A binder for this site on FlgN, a flagellar protein from Hyphomicrobiales, faced a mixed chemical problem. The surface was largely helical, with aliphatic side chains lying among small polar groups and charged ones. Covering such a surface means displacing water from nonpolar atoms while leaving polar atoms either solvated or paired with a partner.

Target sequence: MASIFGFRSRDPARDKQTDLARFDRLAKLLDQITAEIAAEKTGLEARYRSKSTNAAFLVESMENGSASARKLSEVGELTKSILNCEQRIAELVRQTSRMKELRHSLDAIVGEDGRSSDSHGEYVKPAGRFG

Starting sequence of the 69-residue minibinder: NQELEDAQYYHILPQRVLIARETWLSEAENAGDKDEDYIALLKRKIKKVKKKIVAAEENIAEIKAEIAS

Structure prediction before any mutation:
């Protein structure tokens, strides 16, 4: 059990690794949530395209006759479904933008910590930039 | 009231069809391997649905005028 003695002797490099690990977990969670939003949006866009194709067929079929009660019901249901898809897609676009903002802020925090902790430790090489 | 509500649904759906067809046209025109027959078809269908939208707008205006009288 080395943990008690570790608390008595502060190691800046170990403290930095602990801090970076916490930020890394948050970054990974943000990336996962962003991917989930993108996957939902992609699925909704496919359904929206399918519903739009069905709407085009329904509109074309109405050219050949007057509306029946069944046709009016179909128009109403498909219209509501399309509008709901549009609303949800717009919500997911906004959520994606918010996730991008959060990710950017997190990257800035990590960049500040890298600057305040001498980054030469991570960049161990000869004086040459390419080596 | 019911007549107006029905006419509004007959206006909304073609508008959404127009938006979709315009999106599909933009995608087809920006594709690396353009399908010119499909593009021409979409342009024809866009023109046709625009006429339906105008007719639906005229129908709504007629119904509203009847209600106001």
């Amino acid at each position: 059990m080395a943990s008690i003695f570790g608390f008595r002797s502060r190691d800046p490099a170990r403290d930095k690794q602990t801090d970076l690990a916490r930020f890394d977990r948050l970054a990974k969670l943000l990336d996962q949530i962003t991917a989930e939003i993108a996957a939902e949006k992609t699925g909704l866009e496919a359904r929206y395209r399918s519903k739009s194709t069905n709407a085009a067929f329904l509109v074309e079929s109405m050219e050949n006759g007057s509306a029946s009660a069944r046709k009016l019901s179909e128009v109403g249901e498909l219209t509501k479904s399309i509008l709901n898809c549009e609303q949800r897609i717009a919500e997911l676009v906004r959520q994606t933008s918010r996730m991008k903002e959060l990710r950017h802020s997190l990257d800035a925090i990590v960049g500040e910590d890298g600057r305040s902790s001498d980054s030469h430790g991570e960049y161990v090489k000869p004086a040459g930039r390419f080596g | 009231n019911q007549e107006l509500e029905d006419a509004q649904y007959y206006h909304i759906l073609p508008q959404r069809v127009l938006i979709a067809r315009e999106t599909w046209l933009s995608e087809a025109e920006n594709a690396g391997d353009k399908d010119e027959d499909y593009i021409a078809l979409l342009k024809r269908k866009i023109k046709k649905v625009k006429k339906k939208i105008v007719a639906a707008e005229e129908n709504i205006a007629e119904i509203k005028a009847e209600i106001a009288s």

All structures and outcomes were computed, by comparing predicted interfaces, and none was measured. Every mutation was made in the binder, and each design was built from and judged against the current lead, initially the starting sequence.

## Design 1: positions 10 and 13

Given tyrosine 10 to phenylalanine and leucine 13 to asparagine, the model expected greatly diminished binding. On the binder's first helix, Tyr10 had rested against target Met62 and Leu72, and Leu13 against target Ala55, Val59 and Val75. The variant could not be placed reliably. A polar amide probably suited that nonpolar patch poorly, although the lost tyrosine hydroxyl may also have mattered.

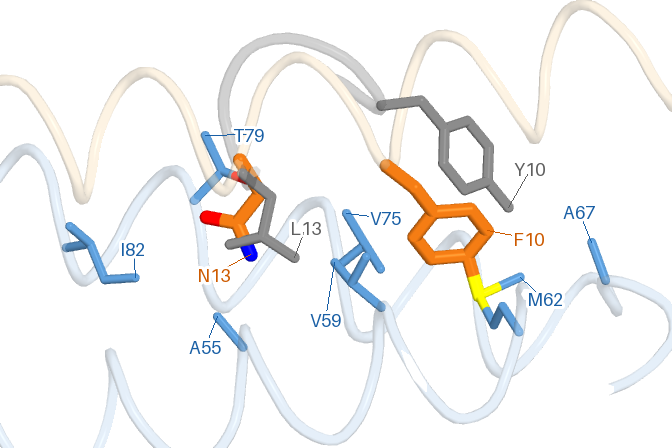
Leucine 13 to asparagine and tyrosine 10 to phenylalanine, with old side chains gray, new ones orange and target residues, including Val59, Met62 and Val75, blue. These views use one predicted model apiece and draw its polar contacts as dashes; the description keeps to bonds found in a majority of the models.

## Design 2: positions 6 and 21

With the current lead as the baseline, aspartate 6 to asparagine and arginine 21 to leucine raised predicted affinity. Binder position 6 shed its charge and stayed against target Leu72. Binder Arg21 had formed a salt bridge with target Glu60, whereas the leucine found no lasting partner. Elsewhere, binder Arg16 shifted its packing from target Glu86 to Leu83, and binder Lys48 stopped packing against target Glu63. These contacts did not readily explain the gain. Both mutations were carried forward.

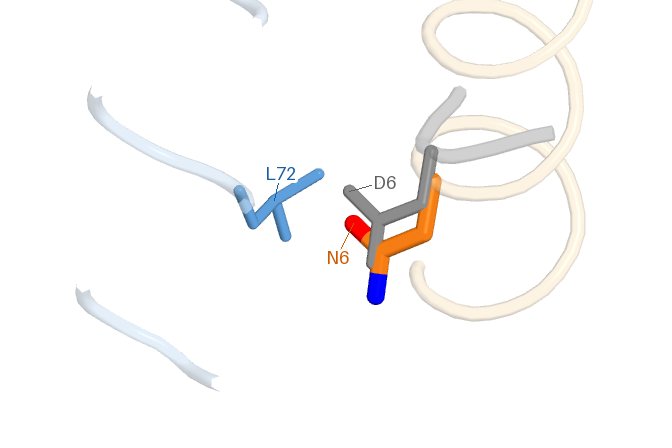
Aspartate 6 to asparagine, beside target Leu72.

## Design 3: positions 9 and 21

Tyrosine 9 to asparagine and leucine 21 to tyrosine made the binder superior to the current lead in predicted binding. Binder Tyr9 had touched only target Gly76 in that lead, while the smaller asparagine met both Gly76 and Thr79. Binder Tyr21 lay against target Ala56 and hydrogen-bonded to target Glu60, plausibly because tyrosine offers both a nonpolar ring and a hydroxyl donor. Among other shifts, binder Ile12 gained target Leu83 and binder Val17 gained target Val59. Neither mutation could be credited alone, and both entered the current lead.

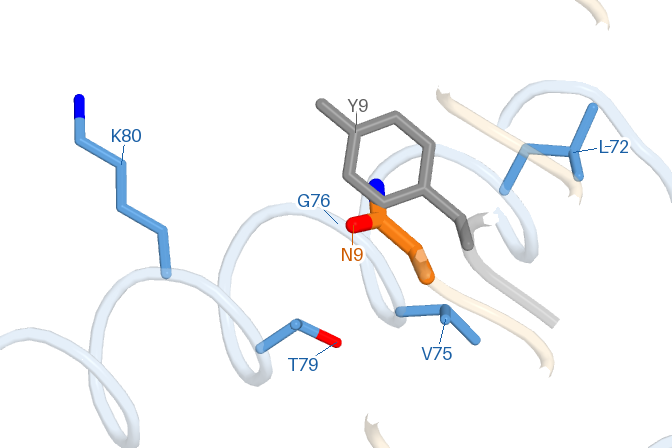
Tyrosine 9 to asparagine, near target Gly76, Thr79 and Lys80.

## Design 4: positions 22 and 29

The variant with glutamate 22 to arginine and glutamate 29 to lysine was predicted to engage the target about as strongly as the current lead did. Neither first-helix position had a persistent target contact before or after, which probably explained why two charge reversals mattered so little. They were not kept.

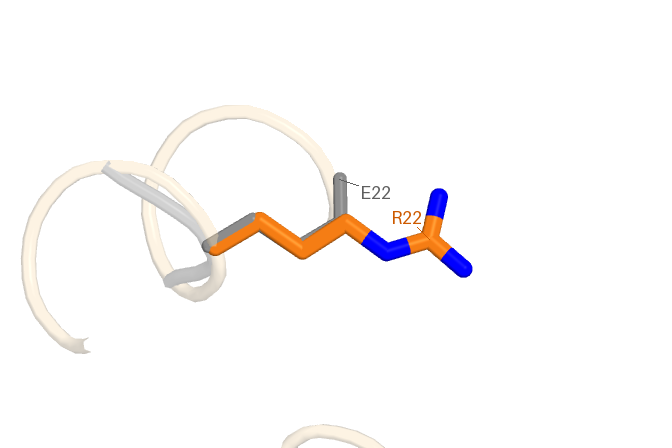
Glutamate 22 to arginine, with no target residue close enough to draw.

## Design 5: positions 20 and 27

With alanine 20 to serine and glutamate 27 to arginine, expected binding was essentially unaltered. Binder position 20 only grazed target Ser52 with either side chain. Reversing the charge at binder position 27 removed its salt bridge with target Arg49, while binder Arg16 lost target Ile82 and binder Trp24 lost target Thr53. The bridge appeared dispensable, as ion pairs often are when water competes for them. The current lead stayed.

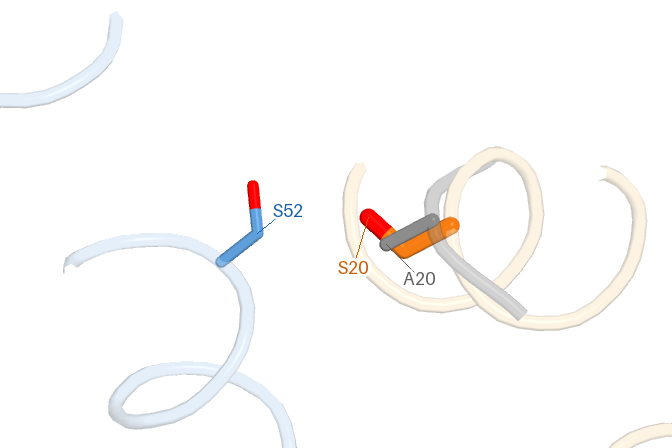
Alanine 20 to serine, beside target Ser52.

## Design 6: positions 17 and 45

Valine 17 to arginine and lysine 45 to tyrosine sharply lowered predicted affinity relative to the current lead. Binder Val17 had nestled among target Ala55, Ala56 and Val59, and Lys45, on the binder's second helix, had paired with target Glu60. No trustworthy arrangement emerged for the variant. A long, charged arginine seemed ill suited to the valine's nonpolar seat, but removing the lysine's charge could have contributed.

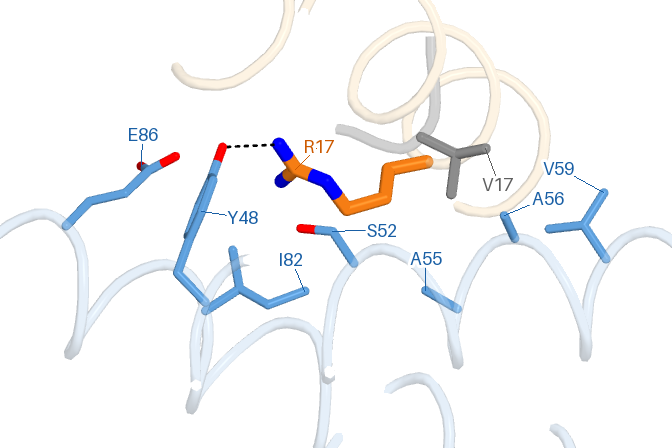
Valine 17 to arginine, near target Ala55, Ala56 and Val59.

## Design 7: positions 6 and 13

In modelled binding, asparagine 6 to tyrosine and leucine 13 to tryptophan left the binder far inferior to the current lead. Binder Asn6 had touched target Leu72, and binder Leu13 had fitted among target Ala55, Val59, Val75 and Leu78. The new complex was too uncertain for its contacts to be read. The rigid indole may have been too large for the leucine's space, though the tyrosine added bulk as well.

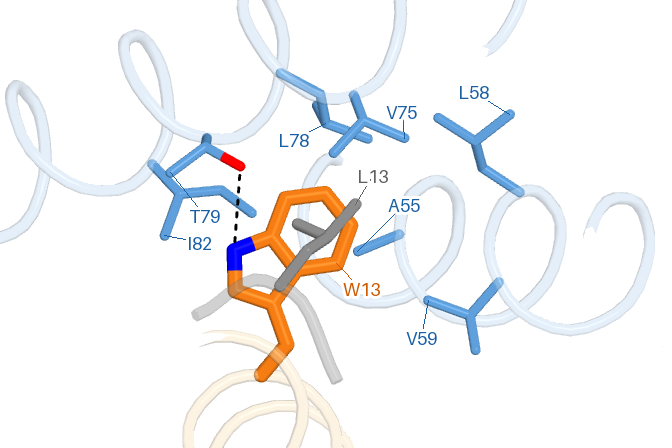
Leucine 13 to tryptophan, among target Ala55, Val59, Val75 and Leu78.

## Design 8: positions 17 and 27

The variant carrying valine 17 to lysine and glutamate 27 to tyrosine was computed to engage the target far less strongly than the current lead did. It had no dependable placement. Because the bridge from binder Glu27 to target Arg49 had been lost harmlessly in design 5, suspicion fell mainly on the lysine, which would again bring a charge to target Ala55, Ala56 and Val59.

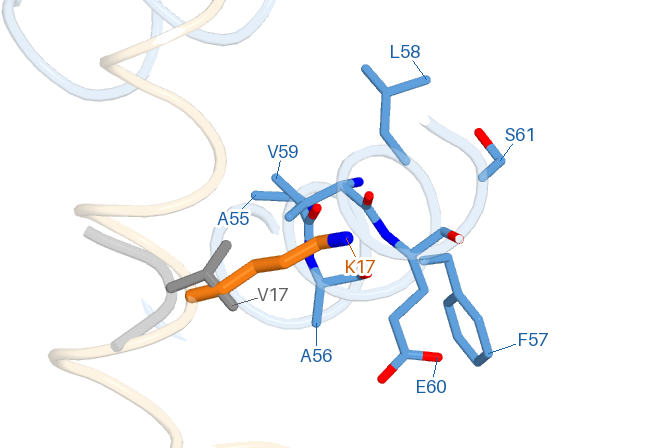
Valine 17 to lysine, with the variant laid onto the earlier design's pose, near target Ala55, Ala56 and Val59.

## Design 9: positions 9 and 20

Given asparagine 9 to threonine and alanine 20 to threonine, the model expected diminished binding. Binder Asn9 had sat against target Gly76 and Thr79, but threonine merely brushed these and target Val75. Binder Thr20 made fuller contact with target Ser52 while binder Trp24 lost it, and binder Asn6 lost target Leu72. Threonine branches close to the backbone, so either mutation might have disturbed how the helix lay.

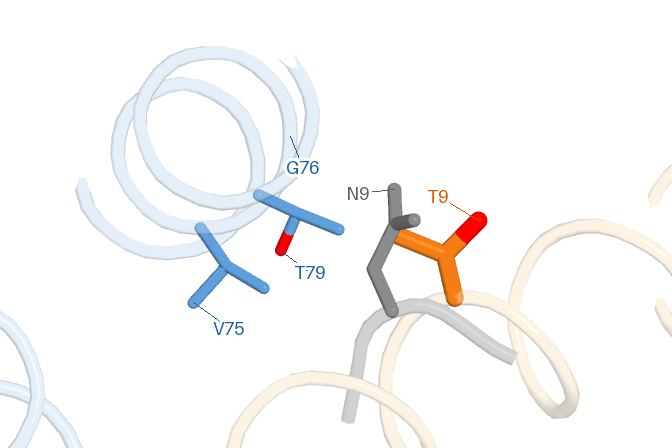
Asparagine 9 to threonine, beside target Val75, Gly76 and Thr79.

## Design 10: positions 10 and 17

Against the current lead, tyrosine 10 to tryptophan and valine 17 to leucine greatly lowered computed affinity. Binder position 10 still met target Met62, Leu72 and Val75, and position 17 still met target Ala55, Ala56 and Val59. However, binder Trp24 lost target Thr53, and binder Lys52 lost its hydrogen bond to the backbone of target Met62. The larger side chains may have wedged the surfaces apart, but the contacts hardly explained so large a drop.

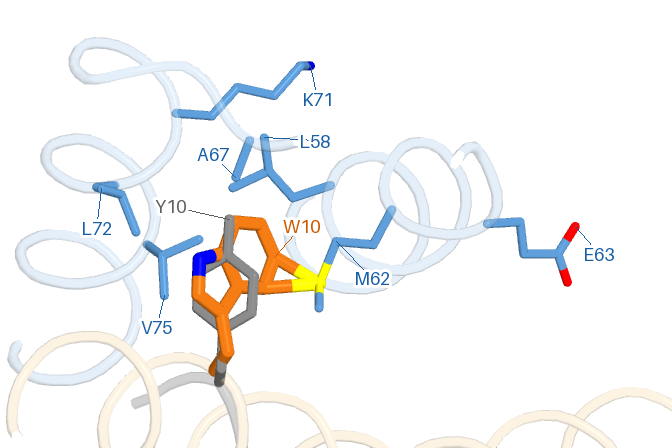
Tyrosine 10 to tryptophan, near target Met62, Leu72 and Val75.

## Design 11: positions 9 and 24

Asparagine 9 to alanine and tryptophan 24 to aspartate were predicted to make the binder inferior to the current lead. Binder Ala9 kept target Thr79 but lost Gly76. Binder Trp24 had covered target Ser52 and Thr53, whereas aspartate held no stable contact, and the bridge from binder Glu27 to target Arg49 also vanished. Both mutations reduced the surface available for packing, a likely source of the decline.

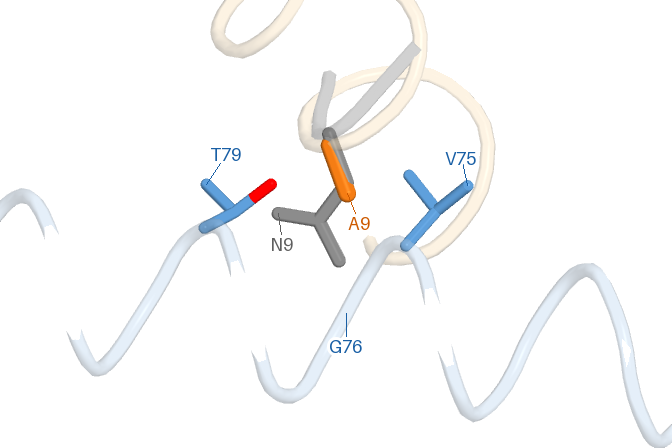
Asparagine 9 to alanine, beside target Val75, Gly76 and Thr79.

## Design 12: positions 13 and 17

With leucine 13 to glutamate and valine 17 to isoleucine, the modelled binder engaged the target far less strongly than the current lead did. It also sat differently, with both positions leaving the patch around target Ala55 and Val59. Binder Glu13 met target Ser66, Ala67 and Leu72, hydrogen-bonding to the Ala67 backbone, and binder Ile17 met target Gly65, Ser66 and Leu72. The cost of burying a carboxylate plausibly drove the move, although the isoleucine was not tested alone.

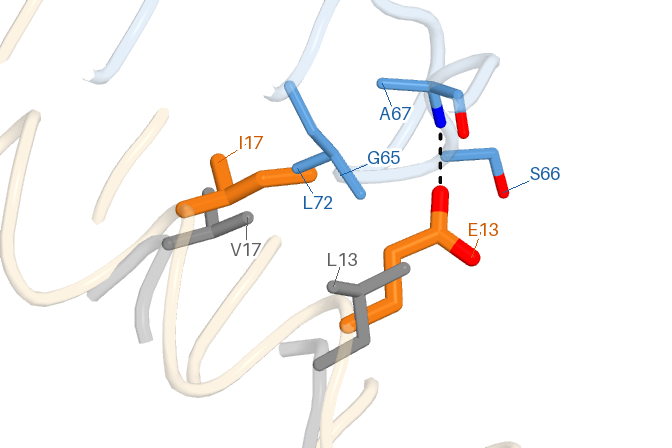
Leucine 13 to glutamate and valine 17 to isoleucine, with the old binder laid onto the new pose, near target Gly65, Ser66, Ala67 and Leu72.

## Design 13: positions 6 and 22

Given asparagine 6 to aspartate and glutamate 22 to arginine, the model expected roughly unaltered binding. Binder position 6 remained against target Leu72, and position 22 remained unengaged. Binder Lys52 traded its backbone hydrogen bond with target Met62 for contact with target Glu63. That aspartate could return so quietly hinted that the gain in design 2 owed more to position 21, though the surrounding sequence differed. Neither mutation was kept.

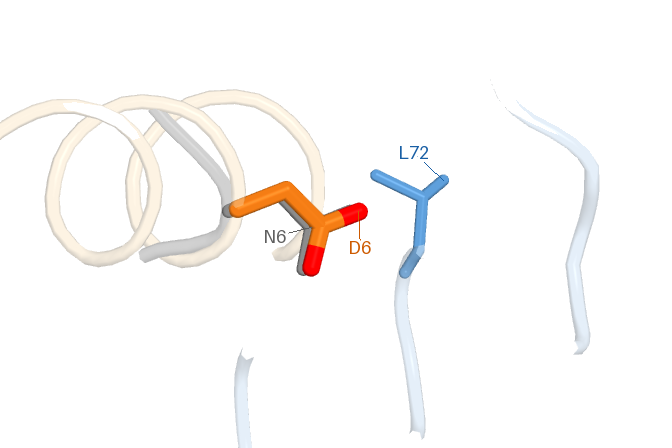
Asparagine 6 to aspartate, beside target Leu72.

## Design 14: positions 6 and 13

Asparagine 6 to histidine and leucine 13 to methionine lowered predicted affinity from the current lead's baseline. Binder His6 retained target Leu72. Binder Met13 kept all the leucine's partners and added target Leu58 and Thr79, while binder Trp24 gained target Arg49. Wider contact thus brought no benefit. Ordering a flexible methionine may have cost more than it returned, and an effect of the histidine could not be excluded.

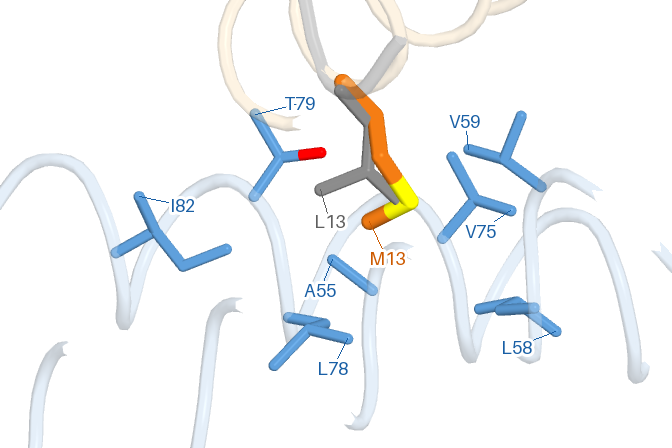
Leucine 13 to methionine, among target Leu58, Val59, Val75, Leu78 and Thr79.

## Design 15: positions 16 and 24

In terms of expected binding, arginine 16 to asparagine and tryptophan 24 to tyrosine made the binder far inferior to the current lead. Binder Arg16 had lain along target Ile82 and formed a salt bridge with target Glu86. Asparagine kept the former contact and hydrogen-bonded to target Tyr48 and Ser52, but lost the bridge. Binder Tyr24 leaned on target Arg49 instead of Ser52 and Thr53. The new contacts apparently could not replace the ion pair, the broad indole, or both.

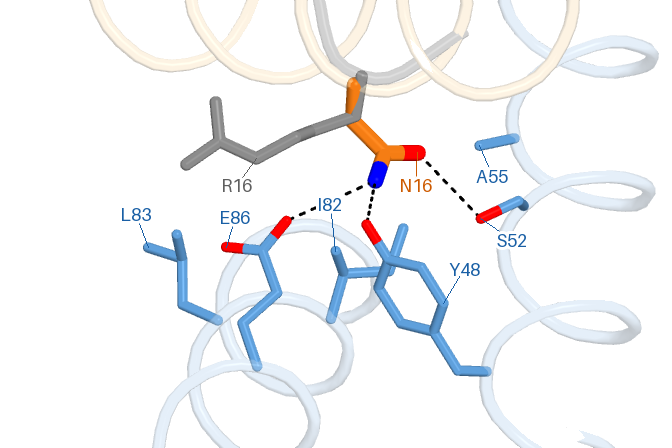
Arginine 16 to asparagine, near target Tyr48, Ser52, Ile82 and Glu86.

## Design 16: positions 13 and 21

The variant with leucine 13 to phenylalanine and tyrosine 21 to leucine was predicted to hold the target far less strongly than the current lead did. Binder Phe13 additionally reached target Leu58, Met62 and Thr79, but its neighbours Ile12 and Pro14 lost target Leu83 and Val59, respectively, suggesting that the ring displaced the helix. Binder Leu21 also gave up the tyrosine's contact with target Ala56 and hydrogen bond to target Glu60, so both mutations may have hurt.

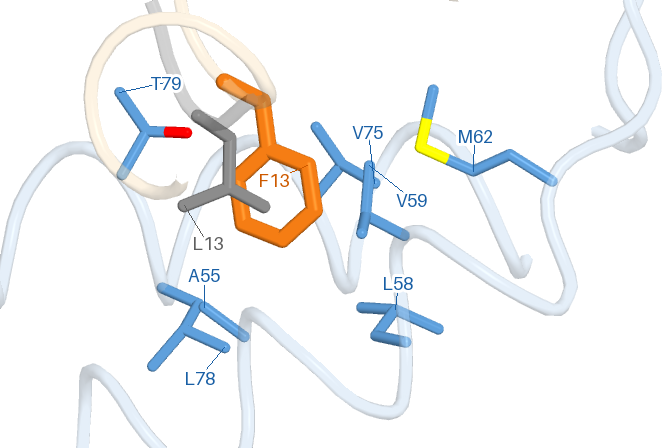
Leucine 13 to phenylalanine, among target Leu58, Val59, Met62, Val75 and Thr79.

## Design 17: positions 38 and 62

With tyrosine 38 to arginine and glutamate 62 to alanine, expected binding was about the same as for the current lead. Both positions lay on the binder's second helix and made no sustained target contact in either form, consistent with the neutral result. The mutations were not retained.

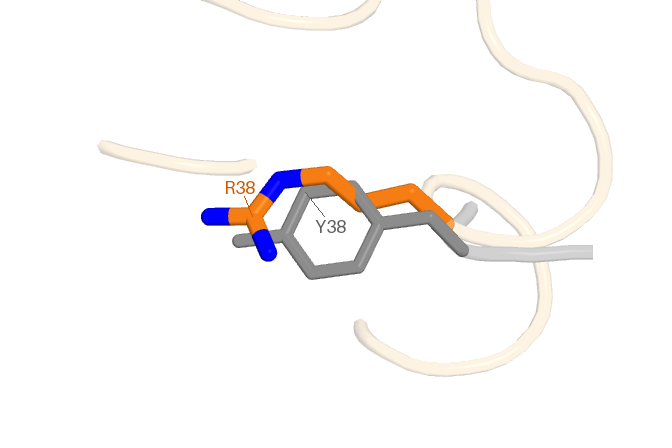
Tyrosine 38 to arginine, with no target residue near enough to show.

## What the predictions favored

Design 3 was the best overall, with far better predicted binding than the start. Its net mutations were aspartate 6 to asparagine, tyrosine 9 to asparagine and arginine 21 to tyrosine.

Final sequence: NQELENAQNYHILPQRVLIAYETWLSEAENAGDKDEDYIALLKRKIKKVKKKIVAAEENIAEIKAEIAS

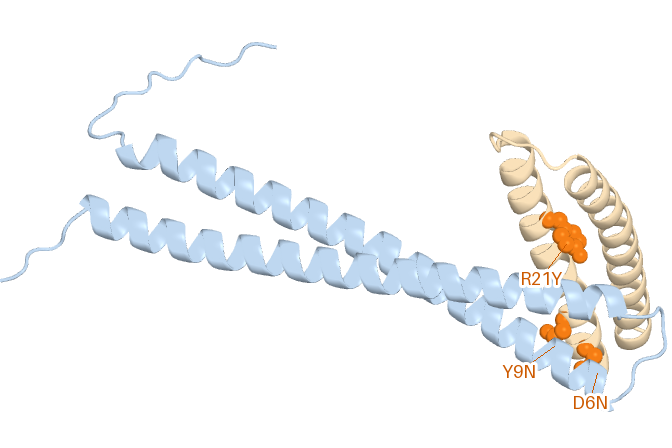
The final complex, with the target pale blue, the binder pale orange and side chains that differ from the start as orange spheres.

Because mutations came in pairs, preferences at single positions remained inferences. The predictions favored a first helix with a closely fitted aliphatic centre: binder Leu13 among target Ala55, Val59, Val75 and Leu78, and binder Val17 against target Ala55, Ala56 and Val59.

Around that centre, the favored binder placed aromatic side chains: Tyr10 on target Met62, Leu72 and Val75, Tyr21 at target Ala56 and Glu60, and Trp24 over target Ser52 and Thr53. It also offered a compact amide, Asn9, to target Gly76 and Thr79, and a long cation, Arg16, to target Ile82 and Glu86. Its second helix added polar contacts through Lys45 and Lys52. Binder position 6 accepted asparagine or aspartate, position 20 tolerated serine, position 27 tolerated arginine, and positions 22, 29, 38 and 62 seemed permissive.

The predictions argued against polar, charged or larger side chains at binder positions 13 and 17, and against shrinking binder Arg16 or Trp24. They favored preserving the close fit of the nonpolar centre, even over side chains that touched more of the target.